# Changing a minibinder against glutathione S transferase O2

The target is glutathione S transferase O2, isoform A, from the melanogaster group.

Target sequence: MALPQKHFKRGSTKPELPEDGVPRFFSMAFCPFSHRVRLMLAAKHIEHHKIYVDLIEKPEWYKDFSPLGKVPALQLTGVKDQPTLVESLIIAEYLDQQYPQTRLFPTDPLQKALDKILIERFAPVVSAIYPVLTCNPNAPKDAIPNFENALDVFEVELGKRGTPYFAGQHIGIVDYMIWPWFERFPSMKINTEQKYELDTKRFEKLLKWRDLMTQDEVVQKTALDVQLHAEFQKSKTLGNPQYDIAFKGTP

Starting binder: DAMSREELREQIRRARRQRRVLRELRRDLDSAEARREVERAEEELLRFERRAERLAASGRSGSREIVEAARAADSLFSFILDTRGAFE

In silico complex, binder last:
């Protein structure tokens, strides 16, 4: 009846999914792009079915719902032909347009465009730190410096805006779209030999912003503990990805 | 430094798990080129595994050379996961 809290694997039976007009959210619990969609769904109070898939041993039936086999995927069972939306930022913008009562994008077209540009500028941050964050033993020697240089853009921009959040006095789309990686960054203190963490003087504004974000109810509802992030990332590198540790301590 | 017999056994177990992960990943790849890339990585991991097995069986401790090979094997595995196992 209730969908299980486990990542479906190759060889699993396709579950009986309700045909009830409630969206189906296909994800992997530790995926930061899926995390973006979790934040949107939580912020907008959107009821949804949760289906978790193993990204290494994907179930054979998953491509029936998401032909490219990727996560996040949001299937709109209440829409004709039950289309599946893919790409985290496309899903986020769709949800914001469909649920305007809890609008997260600016209504002003120029401010919306500038926020979308800023989100795009986060991609270099992710690319630069990804090998370190995922425990690649051959991470480039300049990965951390490059990450810090890319992250400077966000420290400067927050200062220029002069607001507690990137969106202003209240949390908004930029804050939620970059948050998944900030939740993960402290795992580098656990998993790197140098116990890397962000410099408190260089990133003073971002770290103050991070503290505010951890107080947000939506962030708290969607959070996984940093120890779980660190454990998962290490398990992948060791050839034994442990997806279901996300559900430790849940009934 | 050198690698103990117990560390060699752990590296052998790790390489076996990594090859299994790559085989599962390969099954979902649509491109023949992508599948061949992953197959070549599986072969490299197997070569490392067999080398580590021979050292463990001989009773010798691992040299710096086998430590470097183990790191290369881990790096190859992580590279394939990063490029072929990525999300959106």
């Amino acid at each position: 009846m209730a969908l299980p809290q486990k990542h479906f694997k190759r060889g699993s039976t396709k579950p009986e999914l309700p045909e009830d007009g409630v969206p189906r959210f296909f994800s992997m619990a530790f995926c930061p792009f899926s995390h973006r969609v979790r934040l949107m769904l939580a912020a907008k109070h959107i009821e949804h079915h949760k289906i978790y898939v193993d990204l290494i041993e994907k179930p054979e039936w998953y491509k029936d719902f998401s032909p490219l086999g990727k996560v996040p995927a949001l299937q709109l069972t209440g829409v004709k032909d039950q289309p599946t939306l893919v790409e985290s930022l496309i899903i986020a913008e769709y949800l914001d347009q469909q649920y305007p009562q809890t609008r997260l994008f600016p209504t002003d077209p120029l401010q919306k465009a500038l926020d979308k540009i800023l989100i795009e500028r986060f991609a270099p941050v992710v690319s630069a730190i990804y090998p370190v964050l995922t425990c690649n033993p051959n991470a480039p020697k300049d990965a951390i410096p490059n990450f810090e240089n890319a992250l400077d853009v966000f420290e400067v921009e927050l200062g220029k805006r002069g607001t507690p959040y990137f969106a202003g006095q209240h949390i908004g789309i930029v804050d939620y779209m970059i948050w998944p990686w900030f939740e993960r960054f402290p795992s580098m203190k656990i998993n790197t030999e140098q116990k890397y963490e962000l410099d408190t003087k260089r990133f003073e504004k971002l770290l103050k912003w991070r503290d505010l974000m951890t107080q947000d109810e939506v962030v708290q509802k969607t959070a996984l503990d940093v120890q779980l992030h660190a454990e998962f990332q290490k398990s992948k590198t060791l050839g034994n990805p442990q997806y279901d540790i996300a559900f430790k301590g849940t009934p | 430094d050198a690698m103990s017999r117990e560390e060699l056994r752990e590296q052998i177990r790790r390489a076996r798990r990594q090859r299994r992960v790559l085989r599962e990943l390969r099954r979902d790849l649509d491109s023949a080129e992508a599948r061949r890339e992953v197959e070549r990585a599986e072969e490299e991991l197997l070569r490392f595994e067999r080398r580590a097995e021979r050292l463990a069986a001989s009773g010798r401790s691992g040299s710096r050379e086998i430590v470097e090979a183990a790191r290369a094997a881990d790096s190859l595995f992580s590279f394939i996961l990063d490029t072929r196992g990525a999300f959106e």

All structures and binding outcomes here are computational estimates, and none has been measured.

## 1. Arg17Thr + Gln18Met

On the binder's first helix, Arg17 and Gln18 hydrogen-bond to the target backbone at Leu238 and Thr237, respectively. What happens with Arg17Thr + Gln18Met?

The pair is predicted to be neutral, so the starting design remains the current lead. The binder shifts, with Thr17 grazing target Ile56 and Glu57 and Met18 finding no stable partner. New contacts from its third helix may offset the lost bonds.

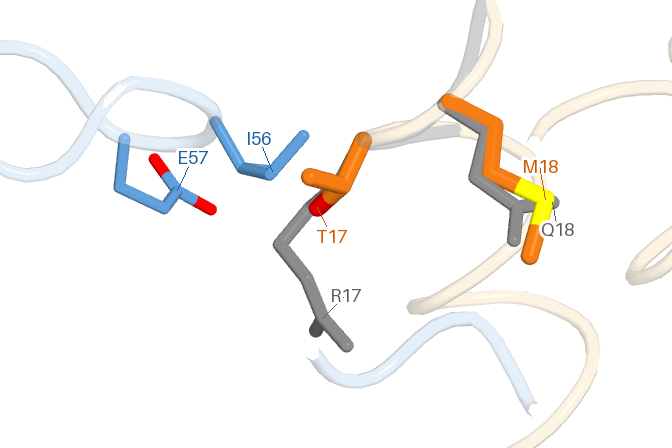
Arg17Thr + Gln18Met near target Ile56 and Glu57, with the old binder overlaid on the new pose, old side chains gray, new ones orange and target residues blue. Here and below, any dashes link polar atoms that lie close in one sampled model; only those that persist from model to model count as bonds in the text.

## 2. Glu24Asp + Glu88Arg

Binder Glu24 forms a salt bridge with target Arg10, while Glu88, ending the binder's tail, hydrogen-bonds to target Val71 and Ser88. How does Glu24Asp + Glu88Arg fare?

It scores far below the current lead, with no reliable placement on the target. A shorter reach at 24 or the reversed charge at 88 could be responsible.

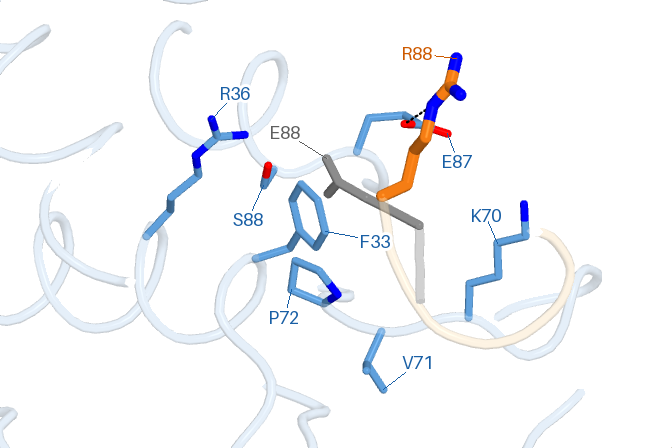
Glu88Arg with target Phe33, Arg36, Val71 and Ser88.

## 3. Arg17Met

Besides its hydrogen bond, binder Arg17 rests against target Gly239 and Asn240. What does Arg17Met do alone?

The modelled interaction gets much weaker, and the pose becomes uncertain. Methionine's side chain cannot donate the hydrogen bond, but round 1 tolerated losing it, so the contacts do not fully explain this.

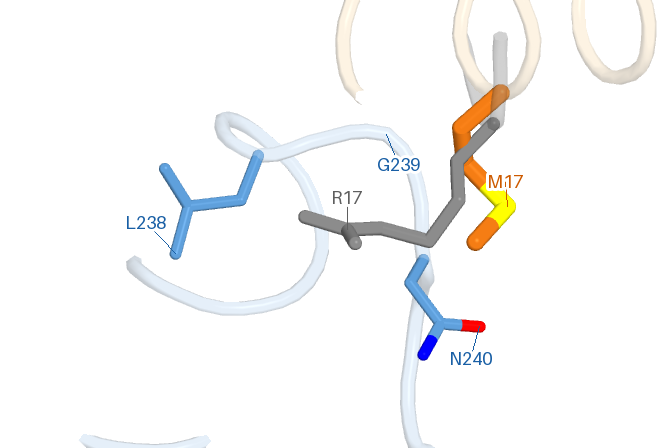
Arg17Met beside target Leu238, Gly239 and Asn240.

## 4. Val21Tyr + Phe87Leu

Binder Val21 touches target Ile56 and Gly239, and the tail's Phe87 lies against target Met28, Cys31, Pro32, Phe33 and Leu55. Where does Val21Tyr + Phe87Leu take us?

It brings a large predicted loss and no dependable pose. Tyrosine may crowd position 21, or leucine may fit poorly at 87; this round cannot separate them.

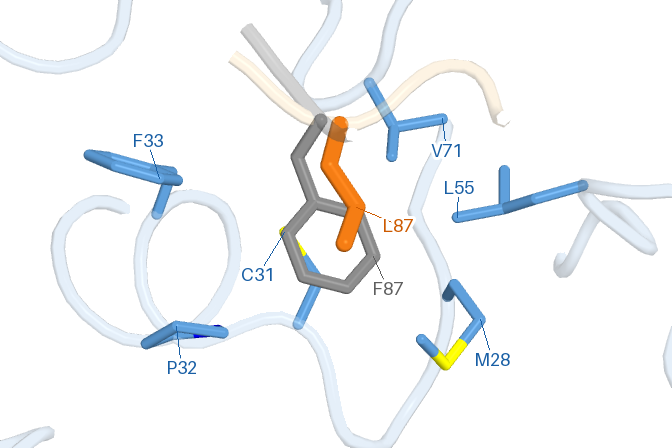
Phe87Leu among target Met28, Cys31, Pro32, Phe33 and Leu55.

## 5. Ser75Thr + Glu88Arg

Ser75, on the binder's third helix, contacts target Asn138, while binder Glu88 sits against target Phe33 and Pro72. What should we expect from Ser75Thr + Glu88Arg?

This design is predicted to bind much worse and cannot be placed with confidence. Suspicion falls on Glu88Arg, shared with round 2, though neither round isolates it.

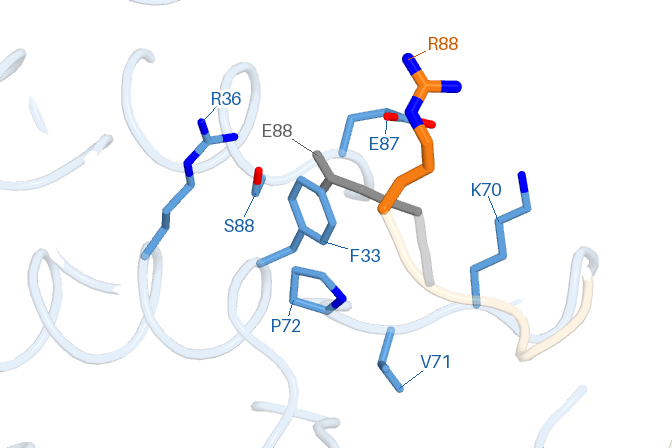
Glu88Arg near target Phe33, Arg36, Pro72 and Ser88.

## 6. Phe87Tyr

Binder Phe87 covers the nonpolar patch around target Pro32 and Phe33. Does adding a hydroxyl through Phe87Tyr matter?

Predicted binding is about the same, and the current lead stays. Tyrosine touches the same target residues, suggesting that its ring does the same job and the hydroxyl adds little.

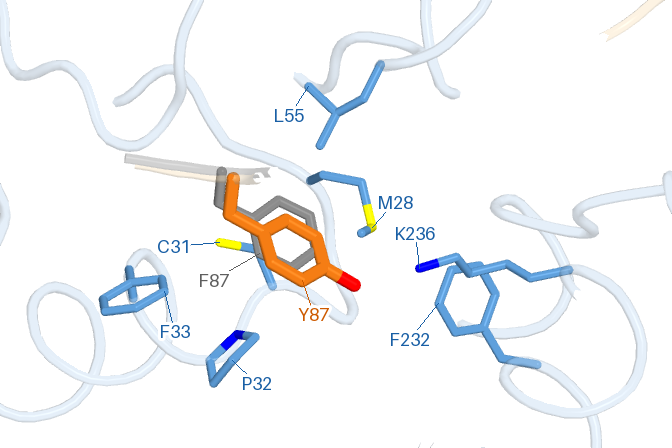
Phe87Tyr with target Met28, Cys31, Pro32, Phe33 and Leu55.

## 7. Arg27Lys + Phe87Glu

Binder Arg27 lies against the similarly charged target Arg10, and binder Phe87 still occupies its nonpolar patch. What follows from Arg27Lys + Phe87Glu?

The result is a predicted gain, and both changes enter the current lead. Lys27 stays beside target Arg10. Binder Glu87 keeps only target Cys31 and Leu55, but neighbouring Ala86 now meets target Leu55 and Lys58 and forms a backbone hydrogen bond with target Val71. Removing the ring may let the tail settle closer, although neither change can take sole credit.

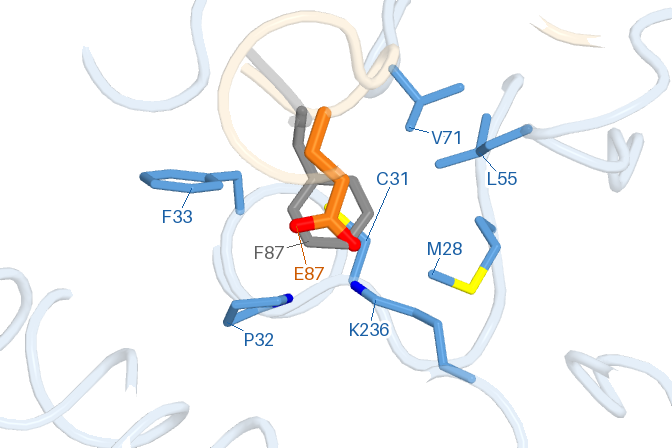
Phe87Glu with target Cys31, Phe33, Leu55 and Val71.

## 8. Ala86Tyr

With binder Ala86 now against target Leu55, Lys58 and Val71, how does Ala86Tyr compare?

It is predicted to be deleterious. Tyr86 contacts target Tyr130 instead, and binder Glu87 loses target Cys31 and Leu55. The ring probably cannot fit where alanine did, and a new hydrogen bond from binder Asp82 to target Thr134 apparently fails to compensate.

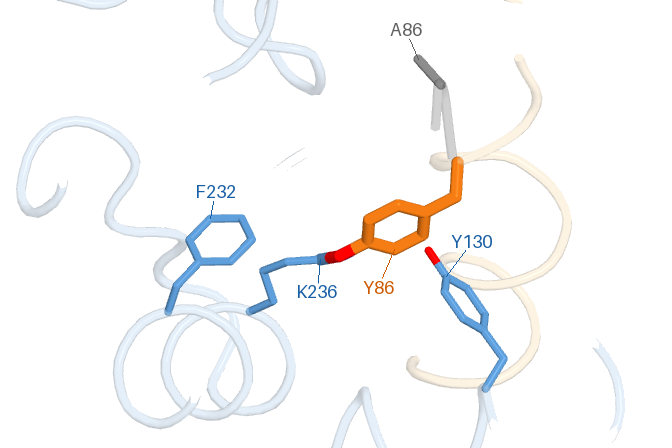
Ala86Tyr near target Tyr130, Phe232 and Lys236, with the old binder overlaid on the new pose.

## 9. Ser75Thr

Binder Ser75 leans on target Asn138. What does Ser75Thr do by itself?

It scores above the current lead and is carried forward. Thr75 only brushes target Asn136 and Pro140, while binder Arg71 and Asp74 lose contacts with that loop, so the contacts leave the gain unexplained. The result does add to the suspicion of Glu88Arg in round 5.

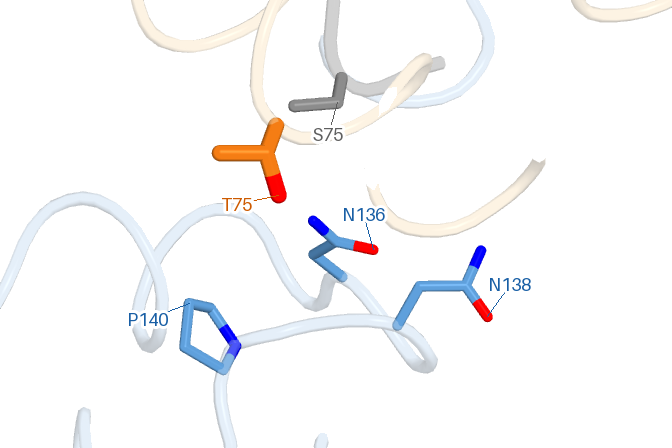
Ser75Thr beside target Asn136, Asn138 and Pro140.

## 10. Gly85Thr + Glu88Arg

Binder Gly85 skims target Lys70, and binder Glu88 now has a salt bridge to target Arg36. What comes of Gly85Thr + Glu88Arg?

The modelled interaction gets weaker. Thr85 reaches target Leu55, while binder Ala86 loses its packing there. Arg88 still touches target Phe33 and Ser88 but lacks the salt bridge and the bond to target Val71. A positive side chain plausibly suits the Arg36 neighbourhood poorly, though threonine may also disturb the tail.

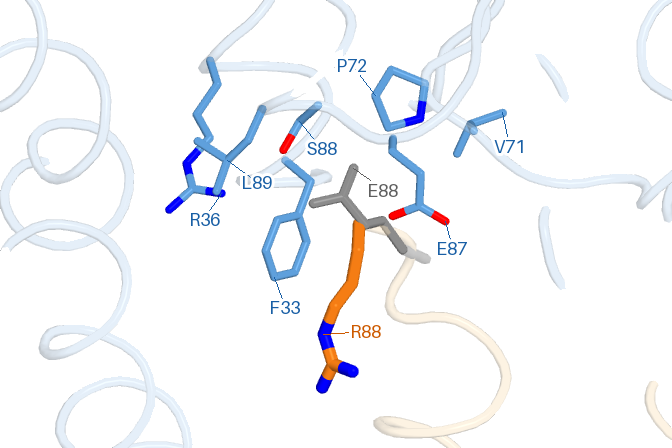
Glu88Arg among target Phe33, Arg36, Val71 and Ser88.

## 11. Arg84Tyr + Glu87Gln

Binder Arg84 has no lasting target contact, and binder Glu87 touches target Cys31 and Leu55. Does Arg84Tyr + Glu87Gln make a difference?

The design is predicted to bind worse. Tyr84 also lacks a steady partner and Gln87 keeps the same ones, so the contacts offer no explanation. Either lost charge might matter.

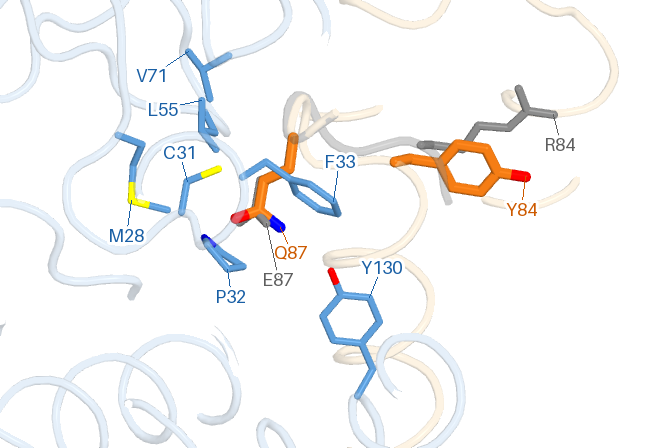
Arg84Tyr + Glu87Gln with target Cys31, Leu55 and Tyr130.

## 12. Leu25Trp + Glu88Asn

Binder Leu25 lightly touches target Leu55 and Ile56, while binder Glu88 pairs with target Arg36. How about Leu25Trp + Glu88Asn?

A large predicted loss follows, without a trustworthy pose. Tryptophan may be too bulky here, and neutral asparagine cannot form the salt bridge; either could contribute.

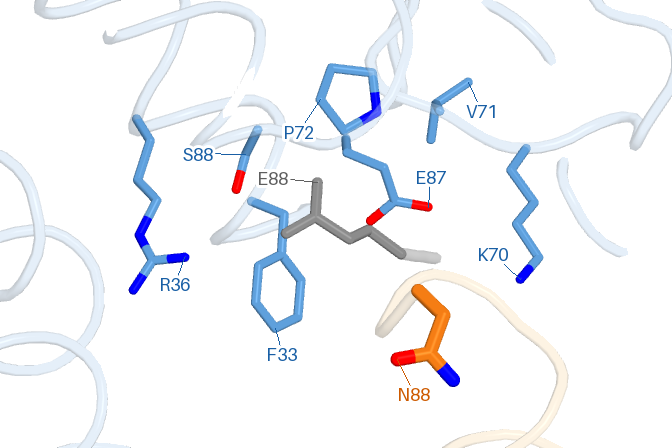
Glu88Asn near target Phe33, Arg36, Val71 and Ser88.

## 13. Glu24Phe + Glu87Ala

Binder Glu24 engages target Arg10, Ile56 and Glu57, and binder Glu87 meets target Cys31 and Leu55. What is the effect of Glu24Phe + Glu87Ala?

The pair is predicted to be strongly deleterious, and no clear pose emerges. Phenylalanine cannot pair with Arg10 as an acid does, and alanine offers little packing surface, so both sites may suffer.

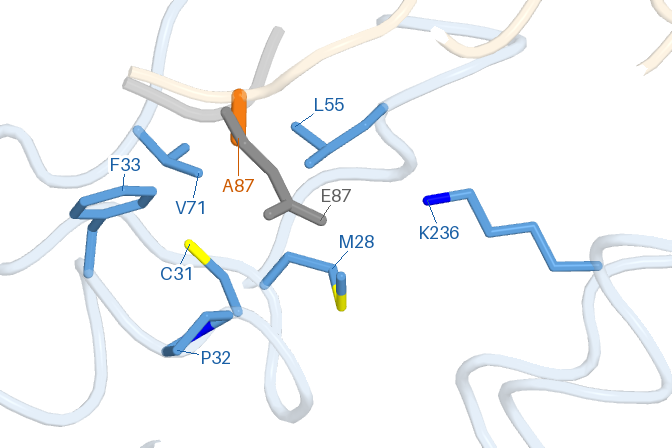
Glu87Ala with target Cys31, Phe33 and Leu55.

## 14. Ala86Asp + Glu87Ile

Binder Ala86 and Glu87 both touch target Leu55, with Ala86 also bonded to the backbone of target Val71. How does the design respond to Ala86Asp + Glu87Ile?

It scores below the current lead. Asp86 forms a salt bridge with target Lys236, Ile87 only grazes target Phe33 and Lys70, and binder residues 86 and 88 both lose their bonds to Val71. The new ion pair seems to come at the cost of displacing the tail.

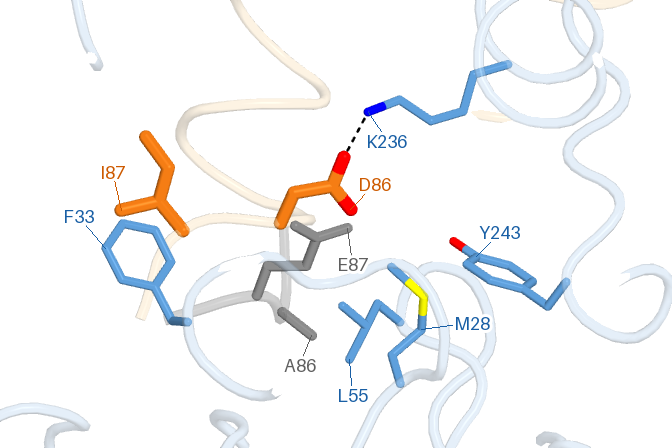
Ala86Asp + Glu87Ile near target Phe33, Leu55 and Lys236, with the old binder overlaid on the new pose.

## 15. Arg14Ile + Ser78Leu

Arg14 on the binder's first helix rests on target Leu238, while Ser78 on its third hardly reaches target Tyr130 and Thr134. What does Arg14Ile + Ser78Leu bring?

The pair is predicted to be beneficial, and both changes are kept. Ile14 retains Leu238, and Leu78 fits against target Asn136 and Thr237. Binder Arg71 and Asp74 now touch target Pro137, and binder Thr75 hydrogen-bonds to Asn136. Leucine may fill a gap between two target segments, though its contribution is not isolated.

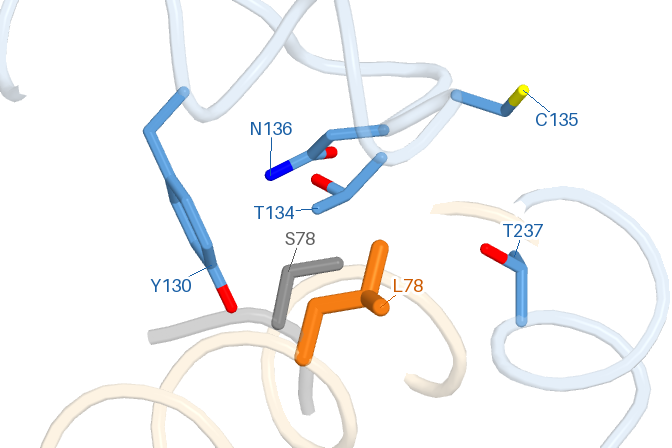
Ser78Leu with target Tyr130, Thr134, Asn136 and Thr237.

## What the predictions favor

The best design carries Arg14Ile + Arg27Lys + Ser75Thr + Ser78Leu + Phe87Glu and is predicted to bind far better than the start.

Final binder: DAMSREELREQIRIARRQRRVLRELRKDLDSAEARREVERAEEELLRFERRAERLAASGRSGSREIVEAARAADTLFLFILDTRGAEE

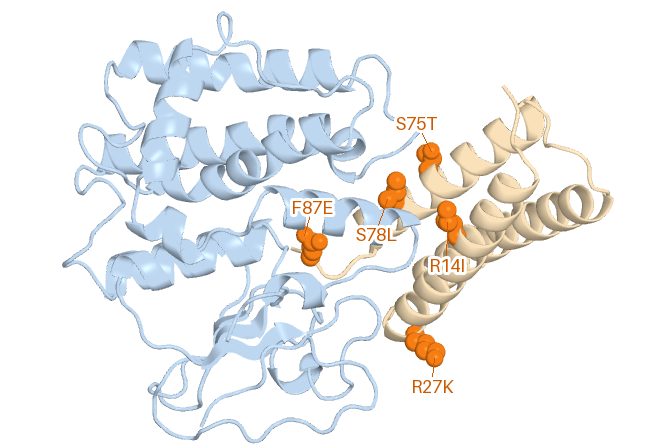
The final complex, with the target pale blue, the binder pale orange and side chains that differ from the start as orange spheres.

In the binder's tail, the predictions favor a small alanine at 86 and glutamate at 88, both bonding to the backbone of target Val71, with the acid also pairing with target Arg36. Binder position 87 needs no aromatic ring despite its nonpolar surroundings: glutamate fares best, though it arrived together with Lys27.

On the first helix, the favored design keeps Arg17 and Gln18 against the target backbone, a compact Val21, and acidic Glu24 and Asp28 facing target Arg10. On the third, it places Thr75 and Leu78 by the target's Asn136 loop, the leucine having arrived with Ile14.

The predictions argue directly against methionine at 17 and tyrosine at 86. Less certainly, because the changes came in pairs, they discourage large aromatics at 21 or 25, aspartate at 86, and replacing the glutamates at 24, 87 or 88.